A lysine on one of the target's helices sits in the middle of this site, where all three CDR loops of the starting nanobody meet it. The target is dynein axonemal heavy chain 2-like from Mercenaria mercenaria, possibly a single domain of it. All structures and binding effects here are model predictions, and experiments might show otherwise.

Target sequence: MEGSGKPVEHDRRMSIISQASMAVSQLPKGNLQEIKSYAKPPEAVKEVLSAAMLLLGHQESEVNWKMVQKCLAKLGEESLQQRVADMDLEKIPQKNIEKAKAILSKYDEDKIAKVSLAVKAIYVWVDAVTEY

Starting nanobody: EVQLVESGGGLVQPGGSLRLSCAASGFNSMLFPMSWVRQAPGKGLEWVATISDWRGRTDYVDSVQGRFTISRDNAKKSLYLQMNSLRAEDTAVYYCARHNFEGKFRSLDFDKRGQGTLVTVSS

Folding the sequences together gives this model.
């Protein structure tokens, strides 16, 4: 290892992000509808989805469960799946990255997977993007 | 106010060991990648080692690989550099530094740096 590792590490990070984005983009509609149907979601679900909204560029003051439900209901270009697939990683506001990391640091993947595989996919994507 | 305060420097013989500490305050340090950088007399800054956020991934400049270990203790809000098998060329002022969130691995952009601690390796 030459100490830089930048081209190889960059490619590895981008591959991980690409795989996570694909997993979210391929989530069945029914899985998202289940998440959307929570009137009072488990705190982990609410927080993971909130972190995702921050990475998608929403201001923290805009993010609440009702807003998340609206986003999960959108189709086509505005769908969560498409927005994740189309994301420009370099345009995520630095403050939003910090806030998403603060949320993510409280949870591990195993806890999230027990609640929902769809939310796990979103968690894995948030994890990959905030490590970039 | 973000503050980084280094300590642990001193005079040590070649082959010896030192452990540097960096106390971080004014921010949630576990969310930020942190680095040690050094400046030898009459030279520019050289990156030494980086540790990522709470995930703990590490990387080192080739000349210290296998001899130095970067670590952090999130409960104590502290960053460490364990330096073993010290050589004369390790003589420098060592600084801890906080990276911004640019999202590029091994970014050299530091938005905060401490005052430094002097390490002298001499017979």
């Amino acid at each position: 290892m030459e100490g830089s590792g930048k081209p190889v590490e960059h490619d590895r990070r981008m591959s991980i992000i690409s795989q996570a984005s694909m997993a979210v983009s391929q989530l069945p509609k029914g899985n998202l509808q289940e998440i959307k149907s929570y009137a009072k979601p488990p705190e982990a679900v609410k927080e993971v989805l909130s972190a995702a909204m921050l990475l998608l560029g929403h201001q923290e003051s805009e993010v609440n469960w009702k807003m998340v439900q609206k986003c999960l209901a959108k189709l086509g270009e505005e769908s969560l799946q498409q927005r994740v697939a189309d994301m420009d990683l370099e345009k995520i506001p630095q403050k939003n990255i910090e806030k998403a990391k603060a949320i993510l640091s409280k949870y591990d993947e195993d806890k999230i997977a027990k609640v929902s595989l769809a939310v796990k996919a979103i968690y894995v994507w948030v994890d990959a993007v905030t490590e970039y | 106010e973000v503050q980084l305060v280094e300590s642990g420097g001193g005079l040590v013989q070649p082959g010896g060991s030192l452990r540097l500490s960096c106390a971080a305050s004014g921010f949630n340090s576990m969310l930020f990648p942190m680095s040690w950088v050094r400046q030898a007399p009459g030279k520019g800054l050289e990156w030494v080692a980086t540790i990522s956020d709470w995930r703990g991934r590490t990387d080192y400049v080739d000349s210290v690989q296998g001899r130095f270990t970067i670590s952090r203790d999130n409960a104590k809000k502290s960053l460490y550099l364990q330096m073993n098998s010290l050589r004369a060329e390790d003589t420098a002022v060592y600084y801890c530094a906080r990276h911004n969130f640019e999202g590029k691995f091994r970014s050299l952009d530091f938005d905060k740096r401490g005052q430094g601690t002097l390490v002298t390796v001499s017979s």

The first variant carries Arg55→Ser in the binder's CDR2. The arginine forms a salt bridge with target Asp127, hydrogen-bonds to Thr130 and lies against Glu131. The calculation strongly disfavors the mutation relative to the start and finds no reliable binding pose. Serine probably lacks the reach and charge to engage this acidic patch.

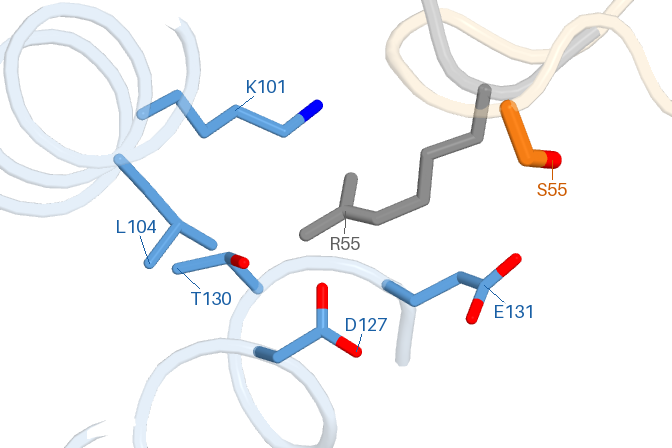
Arg55→Ser, with the old side chain in gray, the new one in orange and target residues including Asp127, Thr130 and Glu131 in blue. These views use one predicted model apiece and draw its polar contacts as dashes; the text goes by what most predictions agree on, which may be fewer bonds.

Leu31→Asp alters a CDR1 residue that rests against target Lys101 and Ala102 and hydrogen-bonds to the lysine through its backbone. Binding is predicted to diminish sharply, and the nanobody's placement becomes uncertain. Despite the nearby positive charge, this spot seems to suit a nonpolar side chain.

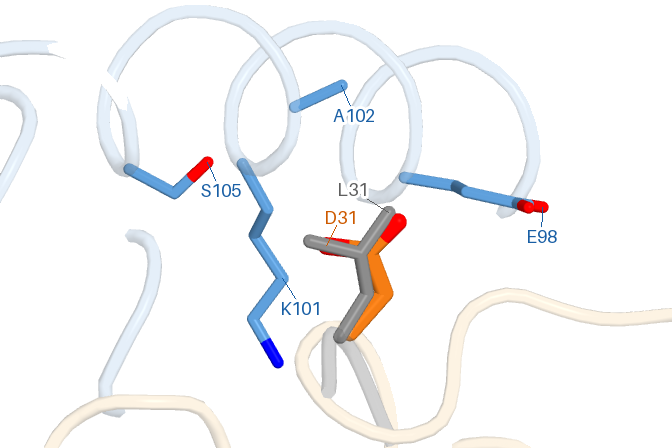
Leu31→Asp beside target Glu98, Lys101 and Ala102.

Gly103→His/Phe105→Thr changes two CDR3 residues that have no steady contact with the target. The pair is predicted to improve binding and becomes the running best. In a shifted pose, His103 lies against target His10 and Tyr132, while Thr105 remains unengaged. Target Tyr132 also gains packing from binder Phe101 and a backbone hydrogen bond with binder Glu102. The histidine ring plausibly adds surface that glycine cannot, but neither mutation is tested alone.

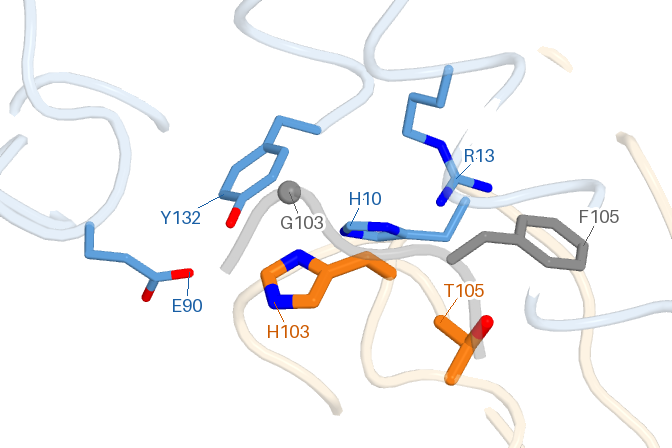
Gly103→His/Phe105→Thr with target His10, Arg13, Glu90 and Tyr132.

Arg106→Glu reverses the charge of a CDR3 residue that now touches the likewise positive target Lys6. The variant is disfavored by the calculation. Glutamate still touches the lysine but forms no salt bridge, and the pose shifts, parting binder Phe101 from target Tyr132. That loss may outweigh any relief from repulsion.

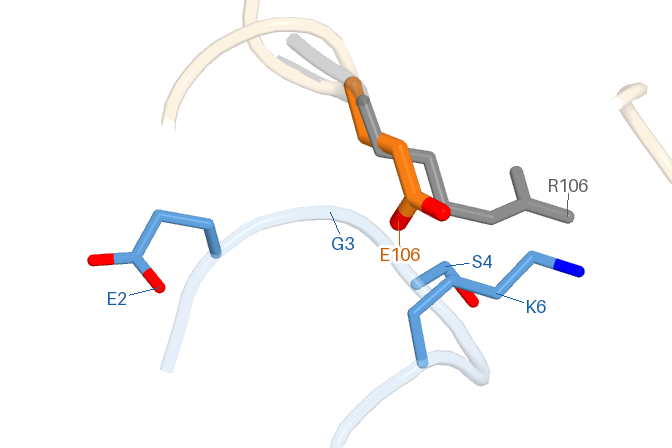
Arg106→Glu near target Glu2, Ser4 and Lys6.

Pro33→Tyr/Asn100→Leu replaces a CDR1 proline that grazes target Lys101 and a CDR3 asparagine that sits against target Gln94. Together they are predicted to impair binding severely. No dependable pose emerges, and this variant alone cannot separate their effects.

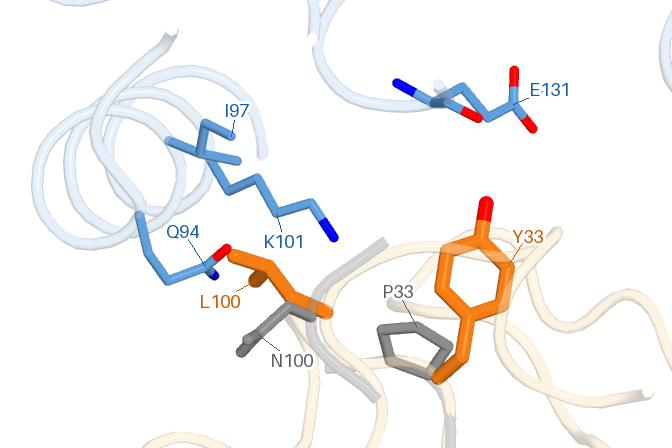
Pro33→Tyr/Asn100→Leu with target Gln94, Ile97, Lys101 and Glu131.

Asp53→Ser changes the CDR2 residue that forms a salt bridge with target Lys101. It is heavily disfavored by the calculation, which no longer places the nanobody with confidence. A neutral hydroxyl is probably a poor substitute for the carboxylate that balances the lysine's charge.

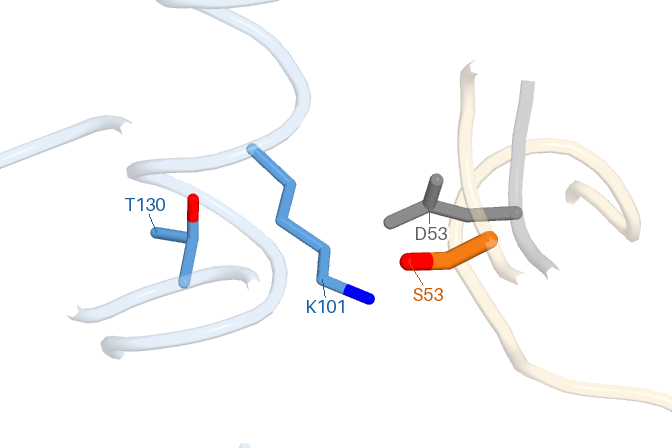
Asp53→Ser beside target Lys101 and Thr130.

Arg55→Tyr puts an aromatic ring where the arginine meets target Asp127, Thr130 and Glu131. This is predicted to diminish binding greatly, leaving no well-defined complex. Tyrosine is large and can hydrogen-bond, so the result suggests that the positive charge or the shape of arginine matters more than bulk.

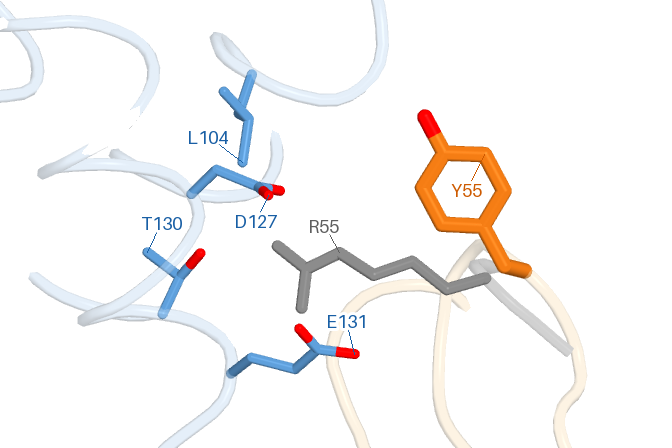
Arg55→Tyr with target Asp127, Thr130 and Glu131.

Trp54→Ile exchanges the CDR2 ring that covers target Lys101, Leu104 and Ser105. The calculation disfavors it by a wide margin and yields no trustworthy pose. Isoleucine is also hydrophobic, but likely too small to span this stretch of helix.

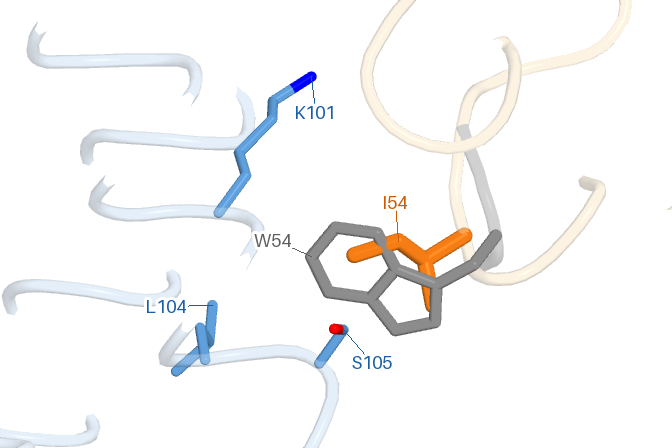
Trp54→Ile against target Lys101, Leu104 and Ser105.

Asn100→Leu now appears alone, at the binder's contact with target Gln94. Binding is predicted to be badly impaired. The pose shifts, yet leucine still touches Gln94, so the contacts do not explain the result. This mutation could account for the earlier paired outcome, leaving the effect of Pro33→Tyr unknown.

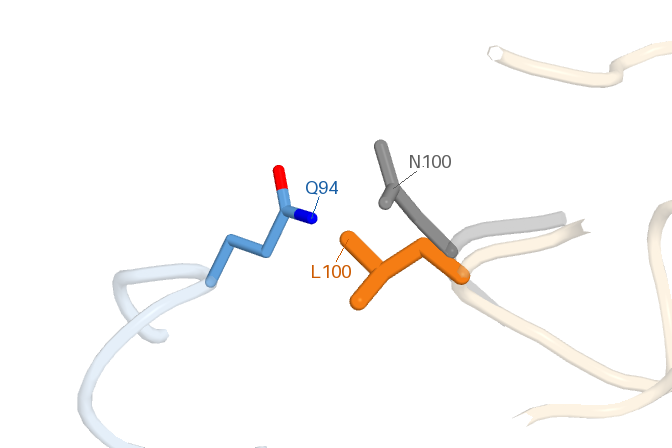
Asn100→Leu beside target Gln94.

Phe32→Leu/Arg55→Pro alters both the CDR1 ring lying against target Glu98 and the arginine paired with target Asp127. The combination is strongly disfavored by the calculation, and its binding mode is unresolved. Proline cannot supply the salt bridge and may distort CDR2, though the leucine could also contribute.

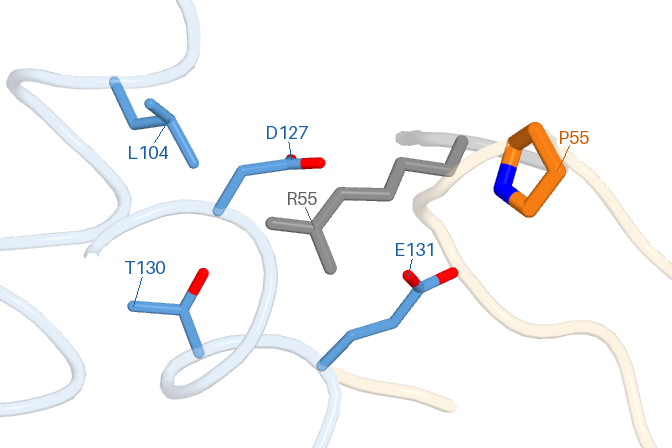
Arg55→Pro with target Asp127, Thr130 and Glu131.

Leu31→Lys places a positive charge where the leucine touches target Lys101 and Ala102. It is predicted to diminish binding steeply, with no convincing pose. Repulsion from the target lysine may play a part, but since aspartate also fares poorly, lost nonpolar packing is the simpler inference.

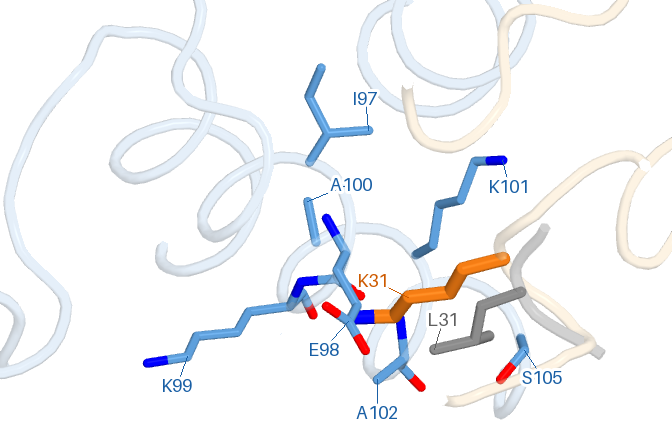
Leu31→Lys near target Glu98, Lys101, Ala102 and Ser105.

Asp59→Tyr replaces a CDR2 residue that forms a salt bridge with target Lys6. The mutation is predicted to boost binding and joins the running best. Tyrosine only brushes target Glu9 and Arg13, but binder Arg55 gains a salt bridge to target Glu131, and binder Arg106 loses its like-charge contact with Lys6. The benefit may therefore be partly indirect.

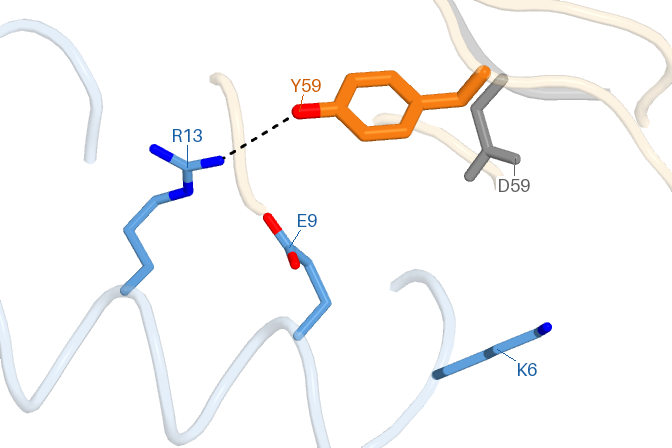
Asp59→Tyr with target Lys6, Glu9 and Arg13.

Ser29→Phe enlarges a CDR1 residue that makes no lasting target contact. The calculation favors this variant, and it is carried forward. The phenylalanine does not engage the target either, but the pose shifts: binder Pro33 meets target Tyr132, and binder Asp53 gains a backbone hydrogen bond with that tyrosine and packing against target Lys101. Binder Arg55 gives up its new salt bridge, and binder Asn100 leaves target Gln94. An effect on loop shape is possible, though the contacts show no direct cause.

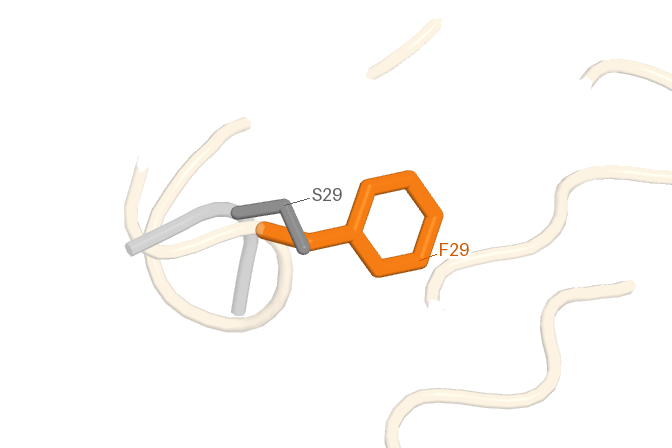
Ser29→Phe, with no target residue near enough to draw.

Leu31→Asn/Arg55→Gln puts neutral amides at the contacts with target Lys101 and Ala102 and with target Asp127, Thr130 and Glu131. The pair is predicted to impair binding greatly, and the model settles on no clear pose. Losing nonpolar packing and a salt bridge would fit the earlier variants, although the share of each is unknown.

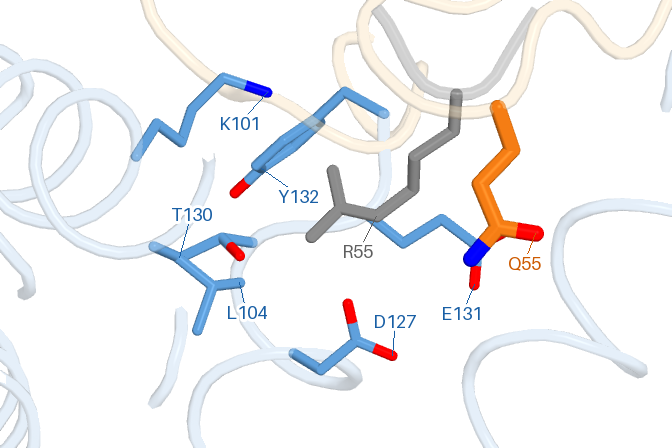
Arg55→Gln with target Asp127, Thr130, Glu131 and Tyr132.

Tyr59→Gln changes a residue that, in the running best, lies against target Lys6 and Glu9 and hydrogen-bonds to the glutamate. The calculation strongly disfavors it. Glutamine keeps only the packing with Glu9, and the shifted pose loses the backbone hydrogen bonds from binder Asp53 to target Tyr132 and from binder Phe101 to target Gln94. The aromatic ring may help hold the whole nanobody in position.

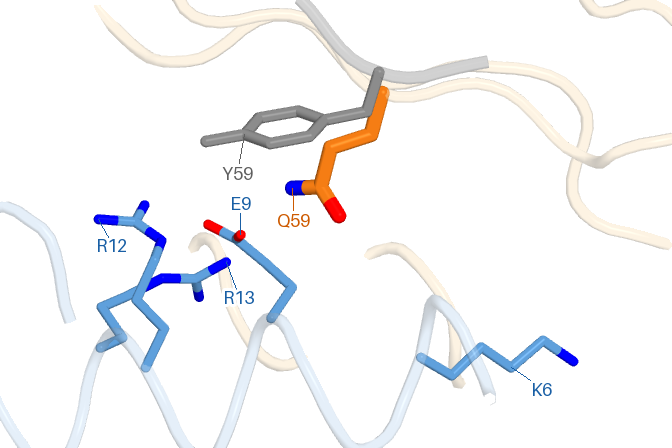
Tyr59→Gln near target Lys6, Glu9, Arg12 and Arg13.

Trp54→Ile/Asp109→Asn replaces the ring over target Lys101, Leu104 and Ser105, along with a CDR3 aspartate that has no steady target partner. Binding is predicted to diminish drastically, and no reliable complex results. Trp54→Ile behaves similarly by itself, so it is probably sufficient to explain this.

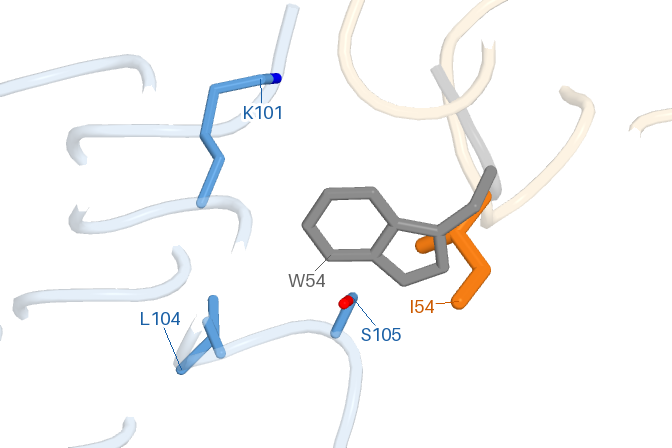
Trp54→Ile beside target Lys101, Leu104 and Ser105.

Asp53→Trp changes the residue that now pairs with target Lys101 and shares a backbone hydrogen bond with target Tyr132. It is heavily disfavored by the calculation, with the pose left in doubt. Crowding is possible, but the similar result with small serine points to the missing negative charge.

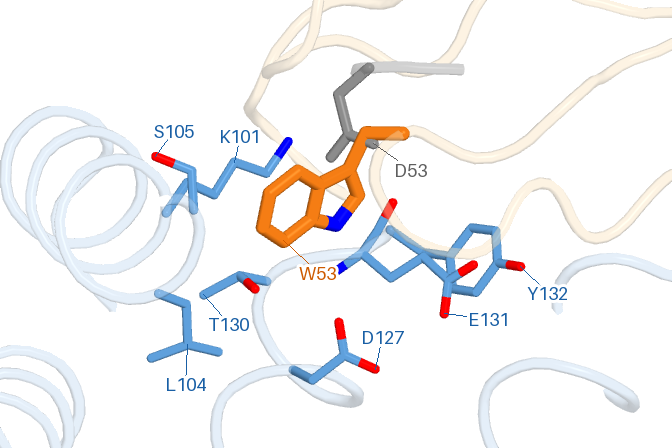
Asp53→Trp with target Lys101, Thr130, Glu131 and Tyr132.

The best design overall carries Ser29→Phe/Asp59→Tyr/Gly103→His/Phe105→Thr. Together these mutations are predicted to improve binding greatly over the start, and the interface is modelled with confidence.

Final sequence: EVQLVESGGGLVQPGGSLRLSCAASGFNFMLFPMSWVRQAPGKGLEWVATISDWRGRTYYVDSVQGRFTISRDNAKKSLYLQMNSLRAEDTAVYYCARHNFEHKTRSLDFDKRGQGTLVTVSS

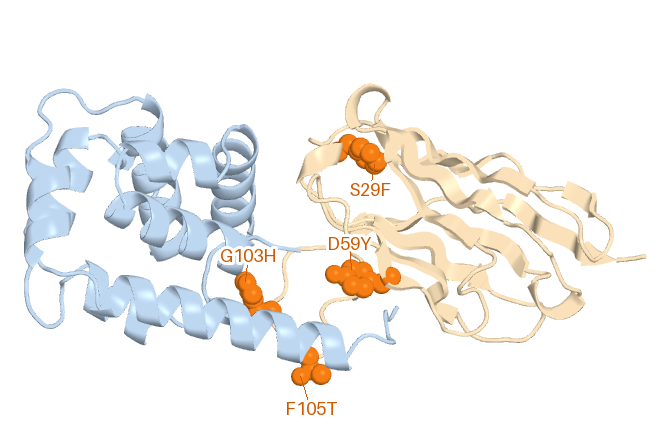
The whole final complex, with the target in pale blue, the binder in pale orange and the side chains that differ from the start as orange spheres.

The predictions favor a binder that surrounds target Lys101, with nonpolar Leu31 and the broad ring of Trp54 against it and acidic Asp53 matching its charge. Next to these, they favor the long, positive Arg55 reaching target Asp127, Thr130 and Glu131. An aromatic residue at binder position 59 suits target Lys6 and Glu9, while binder Pro33, Phe101 and His103 gather around target Tyr132. His103 is supported only in combination with Thr105, and Phe29 appears to help from outside the interface.

The changes to avoid, by the same predictions, are a charge at binder position 31, a smaller side chain at 54, loss of the charge at 53 or 55, glutamine at 59, leucine at 100 and glutamate at 106. An acidic residue near a target lysine is not enough by itself: the calculation favors one at position 53, but prefers other side chains at 31, 59 and 106.